The starting design is an antibody Fv modelled against a DUF7344 domain-containing protein from Halobacteria. Structures are computed rather than measured, and every statement about binding rests on a prediction.

Target: MFDALKHPYRRRILMLVSEDNPRDENEFNVEDLATENDDLELLTTELYHVHLPKLADAGYIEWDEDTHTIRRGPNFEEIAPLLRLMDNHQDELPDGWP

Starting design: VH: EVQLQESGPSLVKPSQTLSLTCSVTGDSISLRQWSWIRKFPGNKLEYMGYINPIDWTAYHPSLKSRISITRDTSKNQYYLQLNSVTTEDTATYYCARSRLEYWGQGTSVTVSS VL: DIVLTQSPATLSVTPGDSVSLSCRASQSVSKNLHWYQQKSHESPRLLIKYASKSISGIPSRFSGSGSGTDFTLSINSVETEDFGMYFCQQDKRKPYTFGGGTKLEIK

Co-folded model of the target and the binder:
């Protein structure tokens, strides 16, 4: 759980599938997710090779090779209450959170 | 500036394979989702499919048995192959990046004997 | 497949008029609806993404609204350069689909 929430992009991915499920991988497009300070080459590499695989391996998401969809995984309910808590208390969170 | 350019034959005979190349400058094709779209006579647009940064492909179900999208990152190019064409495949073919924010000029392809 | 129905098919206006173009989805696409302009002999150009989000380099007279099944592209004070075809496109659910288009032409 803590390793999944360590990175801002993994938190963003989890929040997106919490809001609407399933999501097309198109909705995690780096042009739409990046901020002005992001290195798009690094972000793209990490998204596809680190972040999505890490969340899938932990069972928080399922990333379907055939349909290219991202959906809540079998372990999503472990982290869902924390995602809702963060969403409901954004004014109490550090900068860059959730 | 990101630019995309389609190249390939303008005339293909029925039952042959249509092969198109999209050449990309100003961006690395390894980093994005890359699409093929076609526009039929009468202004009907069809999203044909895409390839993502890990070489996963998604295709329109009506084309799935005869379409292939591939890429060559060393040439910064990606490709469309459409097998067993008929006159119904006559269209203008476009390559496009990710959210379709950058499009090539389009290449007109006629399928005729 | 999600069918996008655009209306009207043709809209004849005088420069300076304000207009609205409709796109209706056969089932909800949430906010995954995008608008494109295509002029004669040109490639499509993205105008609005995610129903209402602006695109850098697109004039502010273009705006979008809607969610779910009903979407609108608004052009405030049409200019002569705006005449051409307008398409909506959804990418909520595969296969991704386009609307049939609205032709904006000079009256």
């Amino acid at each position: 759980m803590f390793d999944a929430l360590k990175h801002p992009y993994r938190r963003r991915i989890l929040m997106l599938v919490s809001e609407d499920n399933p999501r097309d991988e198109n909705e995690f497009n780096v042009e739409d997710l990046a901020t002005e300070n992001d290195d798009l080459e690094l972000l793209t590499t990490e998204l596809y090779h680190v972040h999505l695989p890490k969340l899938a391996d932990a069972g928080y998401i399922e990333w379907d090779e055939d349909t290219h969809t991202i959906r809540r995984g079998p372990n999503f309910e472990e982290i869902a209450p924390l995602l809702r808590l963060m969403d409901n208390h954004q004014d109490e969170l550090p900068d860059g959170w959730p | 500036e990101v630019q995309l350019q389609e190249s390939g034959p303008s005339l293909v005979k029925p039952s042959q394979t249509l092969s198109l190349t999209c050449s990309v400058t100003g961006d690395s094709i390894s980093l994005r989702q890359w699409s093929w779209i076609r526009k039929f006579p009468g202004n009907k647009l069809e999203y044909m499919g895409y390839i993502n940064p890990i070489d996963w492909t998604a295709y329109h179900p009506s084309l799935k048995s005869r379409i292939s999208i591939t890429r060559d990152t060393s040439k910064n190019q990606y490709y469309l192959q459409l097998n067993s064409v008929t006159t119904e495949d006559t269209a203008t073919y476009y390559c496009a990046r990710s959210r379709l924010e950058y499009w090539g000029q389009g290449t007109s392809v006629t399928v005729s004997s | 497949d999600i069918v996008l129905t655009q209306s009207p098919a043709t809209l004849s206006v005088t420069p300076g008029d304000s207009v609205s173009l409709s796109c209706r989805a056969s089932q909800s696409v949430s906010k995954n609806l995008h608008w494109y302009q295509q002029k004669s002999h040109e490639s499509p150009r993205l105008l609005i993404k995610y129903a209402s989000k602006s695109i850098s380099g697109i004039p502010s007279r273009f705006s979008g609204s809607g969610s779910g099944t009903d979407f609108t592209l608004s052009i405030n004070s049409v200019e002569t350069e705006d005449f051409g075809m307008y398409f909506c496109q959804q990418d909520k659910r595969k296969p991704y689909t386009f609307g049939g288009g609205t032709k904006l032409e000079i009256k």

Numbering runs sequentially along each chain; antibody residues are labelled heavy or light, and all others belong to the target. The Fv sits on an acidic surface of helices and loops. Heavy CDR-H1 meets target Glu31, Glu41 and Thr44, CDR-H2 covers Glu25, Tyr48, Trp63 and His68, and CDR-H3 reaches Asn26, Glu31 and Asp32. The light chain makes mostly polar contacts, notably with Asp20, Asp24, Glu27 and Asp32. Each mutant is compared with the best design so far, called the parent sequence.

## Mutant 1

Serine goes in place of heavy Leu31, a CDR-H1 residue that rests against target Glu41 and Thr44, with a backbone hydrogen bond to Thr44. The mutant ranks far worse. No reliable pose emerges, suggesting that this arrangement depends on leucine's contact with the helix.

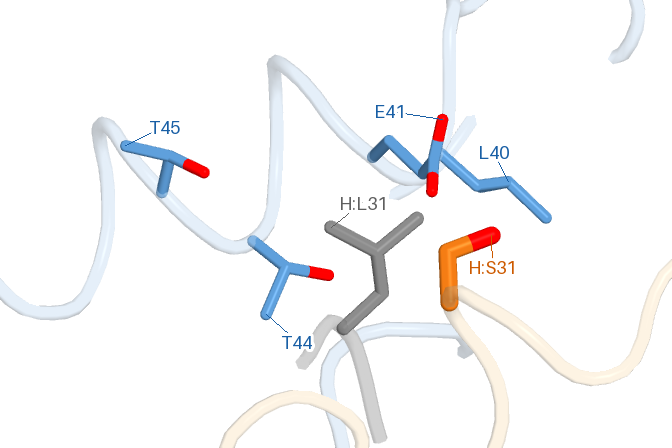
Serine in place of heavy Leu31 near target Glu41 and Thr44, with the old side chain gray, the new one orange and target residues blue. The close-ups each come from a single predicted structure, whose polar contacts are dashed; the discussion ignores those that don't recur across predictions.

## Mutant 2

This mutant has tyrosine in place of heavy Trp56, which lies across target Trp63, Asp64, Glu65 and His68 from CDR-H2. The modelled interaction gets weaker. Tyrosine hydrogen-bonds to Glu65 and still meets His68, but heavy Tyr50 and Ala58 lose that histidine. The smaller ring probably gives up more surface than its hydroxyl repays.

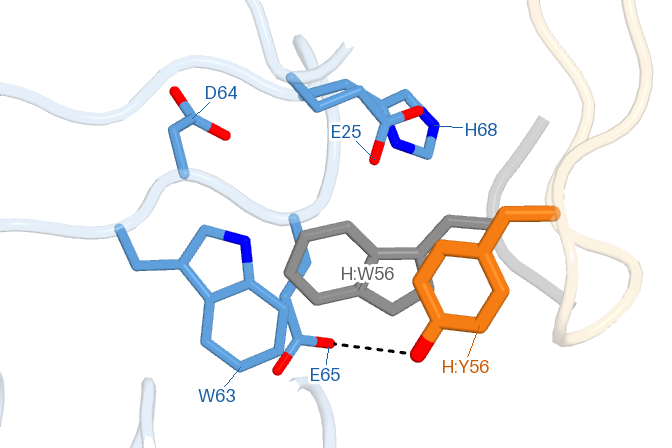
Tyrosine in place of heavy Trp56, with target Trp63, Asp64, Glu65 and His68.

## Mutant 3

Glycine in place of heavy Asn52 removes a CDR-H2 side chain that hydrogen-bonds to target Glu25. The predicted effect is strongly negative. The complex cannot be modelled with confidence, perhaps because glycine both forfeits the bond and loosens the loop.

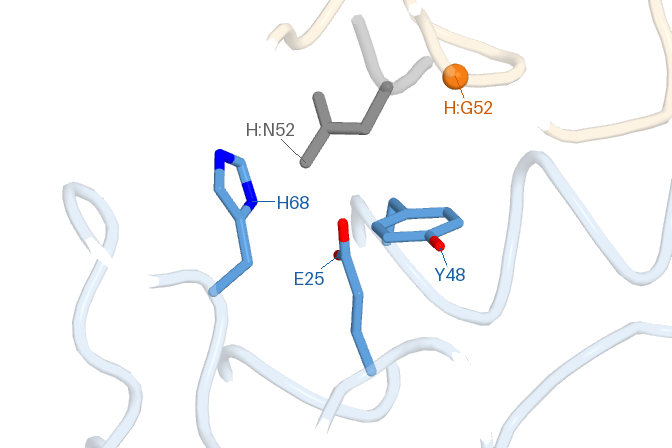
Glycine in place of heavy Asn52, with target Glu25, Tyr48 and His68.

## Mutant 4

The mutation is methionine in place of heavy Gln33, which only grazes target Glu25 and Asn26 from CDR-H1. It outperforms the parent sequence in silico and is carried forward. Methionine settles against both residues, its flexible, nonpolar chain apparently filling space that glutamine uses poorly in this pose.

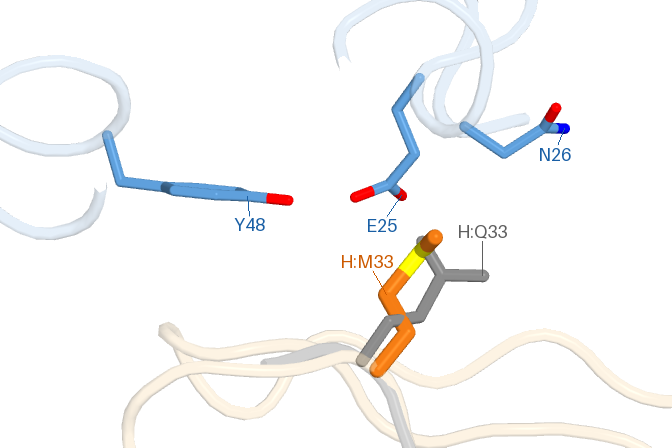
Methionine in place of heavy Gln33, with target Glu25, Asn26 and Tyr48.

## Mutant 5

Glutamine is put in place of heavy Ile54, whose side chain in CDR-H2 nestles against target Tyr48 and Trp63. This is predicted to impair binding. Glutamine keeps Trp63 but loses Tyr48, and a polar amide is likely a poorer partner for these aromatic rings than a branched hydrocarbon.

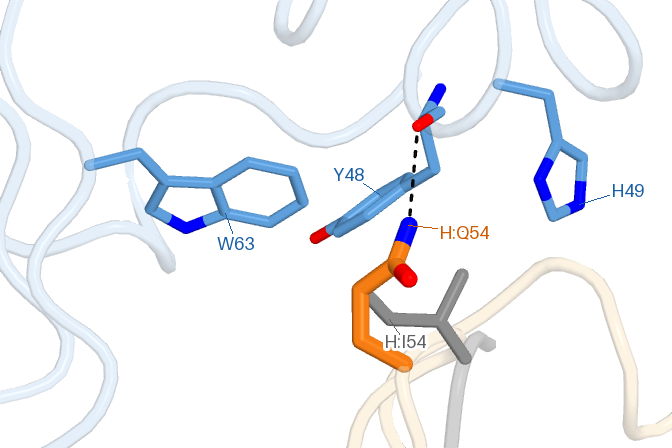
Glutamine in place of heavy Ile54, with target Tyr48, His49 and Trp63.

## Mutant 6

Three mutations come together: glutamate in place of heavy Leu31, threonine in place of light Ser30 and arginine in place of light Lys92. The leucine contacts target Glu41 and Thr44, the serine brushes Asp20, and the lysine forms salt bridges with Asp20 and Glu27. The mutant underperforms by a wide margin in silico and has no dependable pose. Repulsion between the new glutamate and target Glu41 is plausible, but no mutation is isolated.

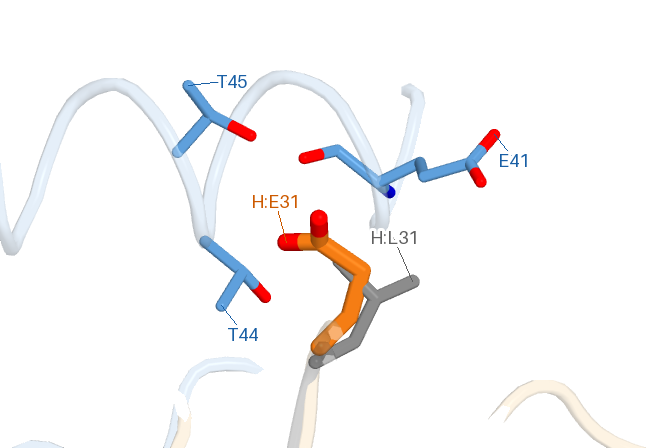
Glutamate in place of heavy Leu31, laid onto the parent's pose, with target Glu41, Thr44 and Thr45.

## Mutant 7

Serine in place of heavy Leu31 returns, now alongside heavy Met33, with the leucine still against target Glu41 and Thr44. The mutant ranks worse. Serine retains both contacts and gains a backbone hydrogen bond to Thr44, while heavy Ser28 bonds to Glu41. These contacts do not explain the decline, though serine may bury less surface here.

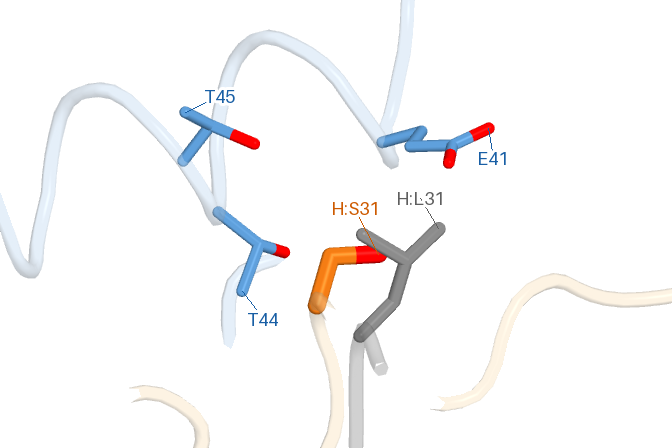
Serine in place of heavy Leu31, with target Glu41, Thr44 and Thr45.

## Mutant 8

Here arginine stands in place of heavy Trp56, the ring covering target Trp63, Asp64, Glu65 and His68. The predicted effect is neutral, and the parent sequence is kept. Arginine retains His68 and forms a salt bridge with Glu25, while heavy Met33 loses its contact with that glutamate and heavy Tyr50 its hydrogen bond. The charge pair seems to offset the losses.

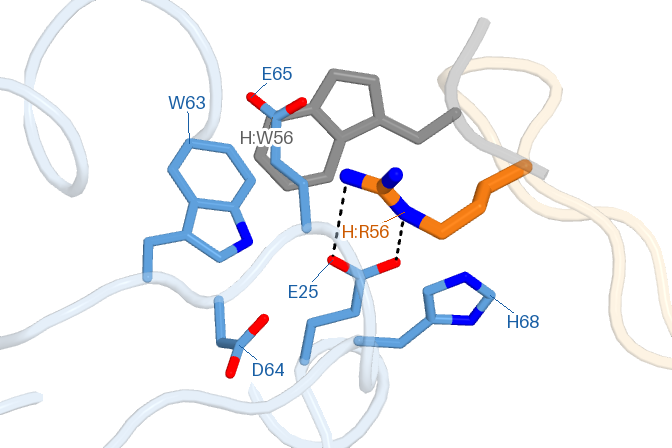
Arginine in place of heavy Trp56, with target Glu25, Trp63, Asp64, Glu65 and His68.

## Mutant 9

This mutant combines serine in place of heavy Leu31, glutamine in place of heavy Met33 and arginine in place of heavy Trp56. The old residues contact, respectively, target Glu41 and Thr44, Glu25 and Asn26, and the patch around Trp63 and His68. The modelled interaction gets stronger, and this becomes the parent sequence.

The pose shifts. Heavy Ser31 meets target Leu40, and the restored heavy Gln33 hydrogen-bonds to Asn29 and, through backbone, to Glu31. Heavy Arg56 pairs with Glu25, leans on Tyr48, and bonds to His68 and the Glu65 backbone. Only this arginine separates the design from mutant 1, yet it brings no gain in mutant 8, so its value appears to depend on its neighbors.

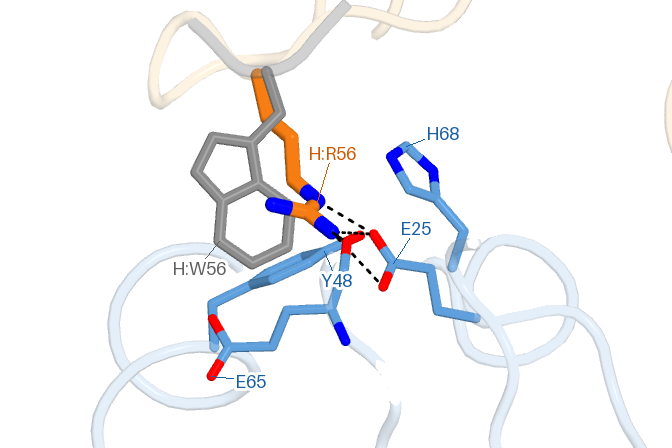
Arginine in place of heavy Trp56, with the old binder laid onto the new pose, near target Glu25, Tyr48, Glu65 and His68.

## Mutant 10

Phenylalanine takes the place of light Arg93, a CDR-L3 residue that forms a salt bridge with target Glu27 and hydrogen-bonds to the Pro22 backbone. The mutation is predicted to impair binding severely. The ring finds no lasting contact, and several heavy-chain contacts rearrange. An uncharged side chain without hydrogen-bond donors seems ill suited to this acidic edge.

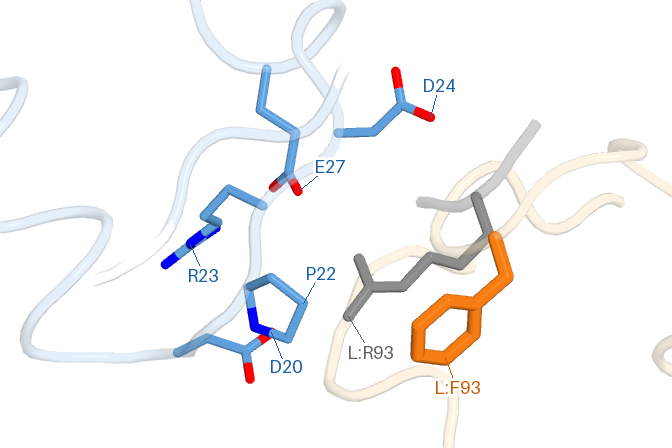
Phenylalanine in place of light Arg93, with target Asp20, Pro22, Arg23, Asp24 and Glu27.

## Mutant 11

The next mutation is isoleucine in place of heavy Arg99, which reaches from CDR-H3 to pair with target Asp32 and bond to the Asn26 backbone. The result ranks far worse. Isoleucine merely skims Asn29, the pose moves, and heavy Ser31 and Arg32 leave Leu40. Arginine's reach and charge probably anchor this loop.

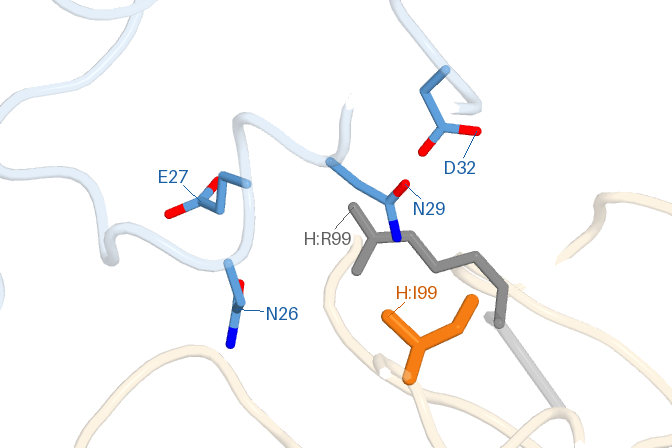
Isoleucine in place of heavy Arg99, with target Asn26, Glu27, Asn29 and Asp32.

## Mutant 12

Lysine goes in place of heavy Arg56, alanine in place of light Tyr50 and glycine in place of light Tyr96. The arginine engages target Glu25, Tyr48, Glu65 and His68, while light Tyr50 hydrogen-bonds to Asp32 and light Tyr96 to Asp24 and Asn26. The modelled interaction gets much weaker, and the pose is uncertain. Lost hydrogen bonds on both chains are a likely cause, though their shares cannot be separated.

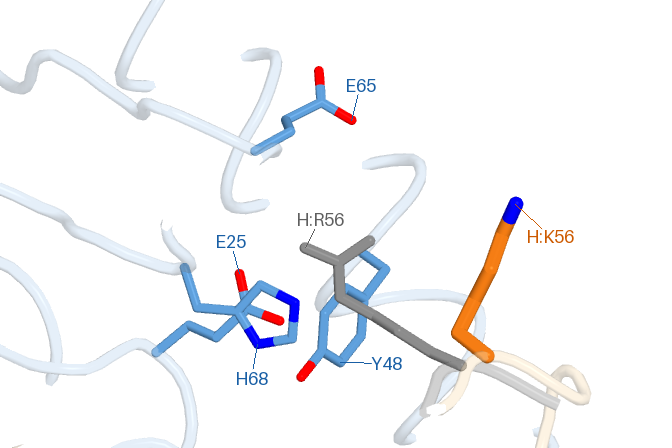
Lysine in place of heavy Arg56, laid onto the parent's pose, with target Glu25, Tyr48, Glu65 and His68.

## Mutant 13

The mutant carries arginine in place of heavy Gln33, asparagine in place of heavy Trp34 and tyrosine in place of heavy Pro53. The glutamine bonds to target Asn29 and Glu31, the tryptophan has no regular target contact, and the proline rests on Glu41 and Thr44. Together they have a strongly negative predicted effect, leaving no trustworthy pose. Larger side chains may crowd the interface, or losing the tryptophan may unsettle the domain.

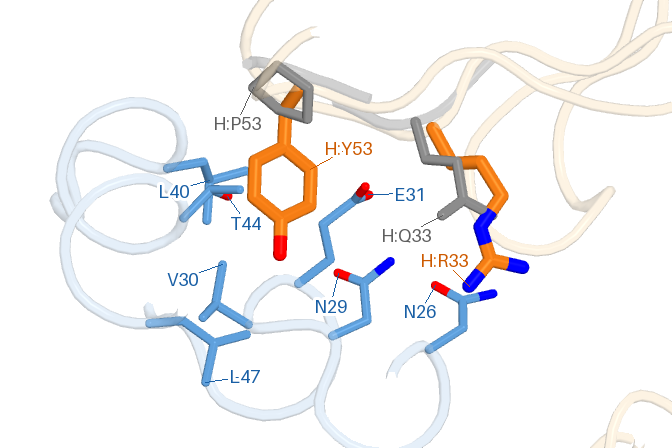
Tyrosine in place of heavy Pro53 and arginine in place of heavy Gln33, laid onto the parent's pose, near target Asn29, Glu31, Leu40 and Thr44.

## Mutant 14

Tyrosine is tried in place of heavy Ser31, which touches target Leu40. It greatly underperforms the parent sequence in silico. The ring keeps Leu40 and hydrogen-bonds to Glu41, but heavy Arg32 loses Leu40 and heavy Gln33 its backbone bond to Glu31. The added bulk may displace the rest of CDR-H1 in this pose.

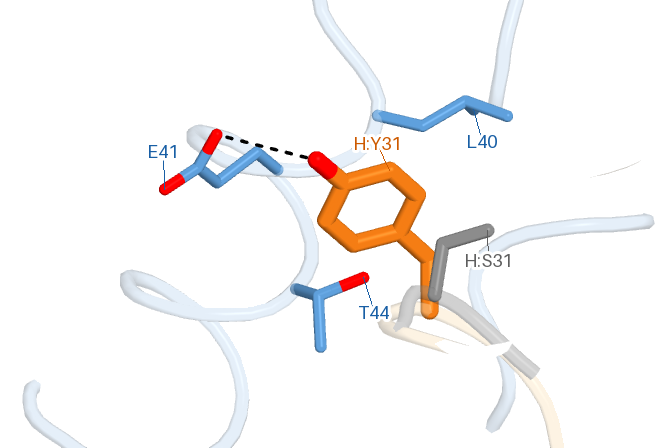
Tyrosine in place of heavy Ser31, with the old binder laid onto the new pose, near target Leu40, Glu41 and Thr44.

## Mutant 15

Alanine in place of light Lys94 trims a CDR-L3 side chain that forms a salt bridge with target Asp24 and a hydrogen bond with His68. The change is predicted to improve binding and joins the parent sequence. Alanine hardly reaches Asp24, but light Tyr96 now lies against that residue and heavy Ala58 against His68. Removing the long lysine may let these neighbors sit closer.

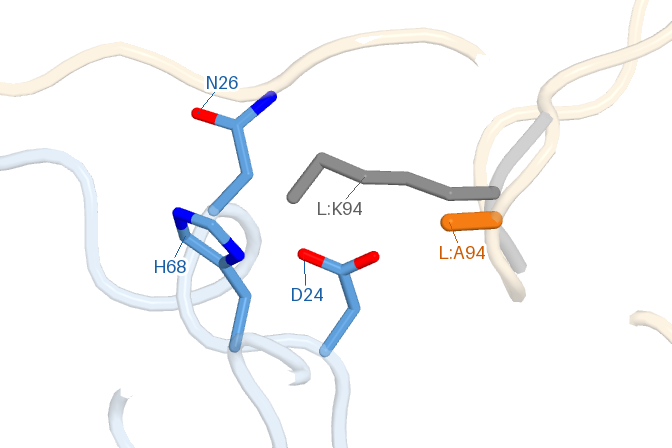
Alanine in place of light Lys94, with target Asp24, Asn26 and His68.

## Mutant 16

This mutation puts proline in place of heavy Tyr50, which rests against target Asn26 at the start of CDR-H2. The mutant ranks worse. Proline makes no consistent contact, and although light Tyr96 closes on Asn26, heavy Gln33 loses its bond to Asn29. The tyrosine ring probably supports its neighbors as well as touching the target.

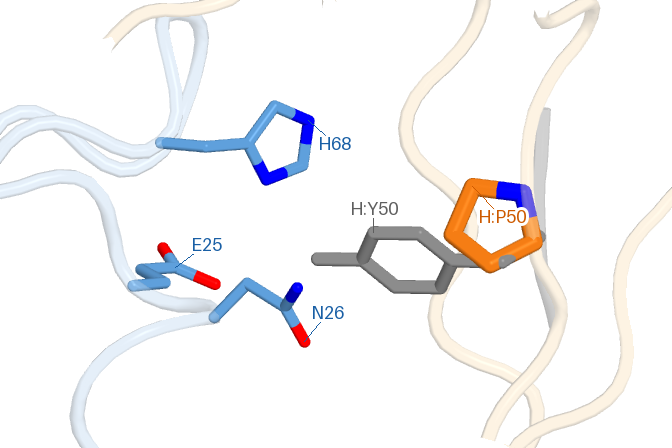
Proline in place of heavy Tyr50, with target Glu25, Asn26 and His68.

## Mutant 17

Asparagine stands in place of heavy Ser30, tyrosine in place of heavy Gln33 and valine in place of light Tyr96. The serine grazes target Glu41, the glutamine bonds to Asn29 and Glu31, and light Tyr96 bonds to Asp24 and Asn26. The predicted effect is negative and large. Heavy Asn30 remains peripheral, heavy Tyr33 trades the Asn29 hydrogen bond for one to Tyr48, and light Val96 falls out of contact. That last loss is a plausible cause, but is not tested alone.

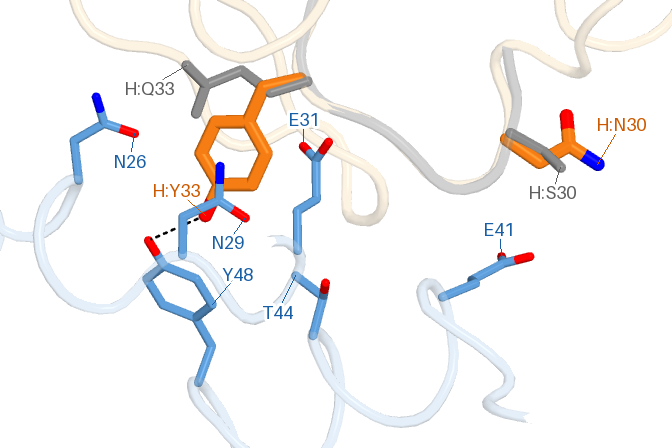
Tyrosine in place of heavy Gln33 and asparagine in place of heavy Ser30, near target Asn29, Glu31, Glu41 and Tyr48.

## Mutant 18

The mutations are glutamine in place of heavy Arg32, histidine in place of heavy Asn52 and lysine in place of heavy Ala58. The arginine pairs with target Glu31 and touches Leu40, the asparagine now just brushes Thr44 and Tyr48, and the alanine meets His68. The modelled interaction gets far weaker, with no convincing pose. The missing salt bridge and the added bulk in CDR-H2 could each contribute.

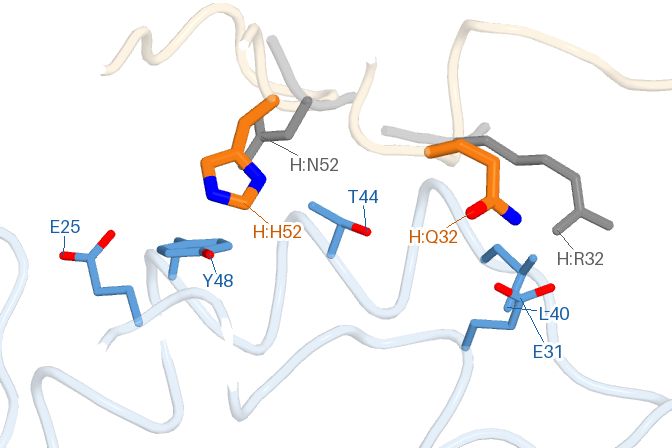
Glutamine in place of heavy Arg32 and histidine in place of heavy Asn52, laid onto the parent's pose, near target Glu31, Leu40, Thr44 and Tyr48.

## Final design and target preferences

The best design is mutant 15, which differs from the start by heavy Ser31, heavy Arg56 and light Ala94. It ranks far better than the starting design, and its interface is predicted with confidence.

Final design: VH: EVQLQESGPSLVKPSQTLSLTCSVTGDSISSRQWSWIRKFPGNKLEYMGYINPIDRTAYHPSLKSRISITRDTSKNQYYLQLNSVTTEDTATYYCARSRLEYWGQGTSVTVSS VL: DIVLTQSPATLSVTPGDSVSLSCRASQSVSKNLHWYQQKSHESPRLLIKYASKSISGIPSRFSGSGSGTDFTLSINSVETEDFGMYFCQQDKRAPYTFGGGTKLEIK

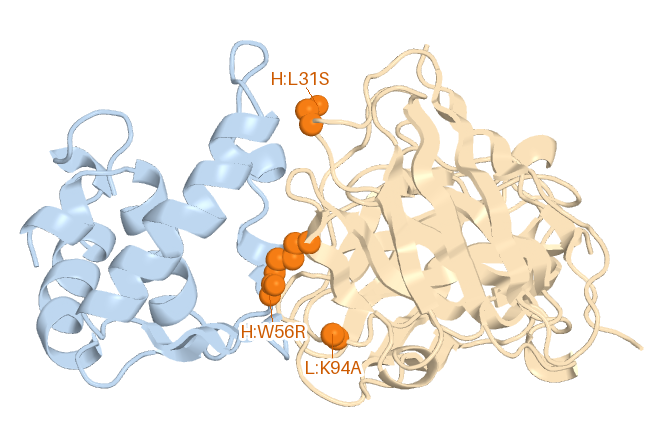
The final complex, with the target pale blue, the binder pale orange and side chains that differ from the start as orange spheres.

The predictions favor well-placed positive charges against this acidic surface: heavy Arg99 at target Asp32, heavy Arg56 at Glu25, heavy Arg32 at Glu31, and light Lys92 at Asp20 and Glu27. Of these, heavy Arg32 and light Lys92 are changed only in combinations. Arginine is also preferred at light 93, although its final contact is with Pro22. Charge is not favored everywhere, since alanine ranks above lysine at light 94.

Between the charges, the models favor a hydrophobic heavy Ile54 at target Tyr48 and an aromatic heavy Tyr50 at Asn26, and they retain hydrogen bonds from light Tyr96 to Asp24 and Asn26 and from heavy Gln33 to Asn29. Heavy 31 depends on context, with leucine preferred in the original pose and serine accommodated alongside heavy Gln33 and Arg56. The predictions argue against tyrosine there in the final pose, glycine at heavy 52 in the original one, proline at heavy 50, and nonpolar replacements for heavy Arg99 or light Arg93.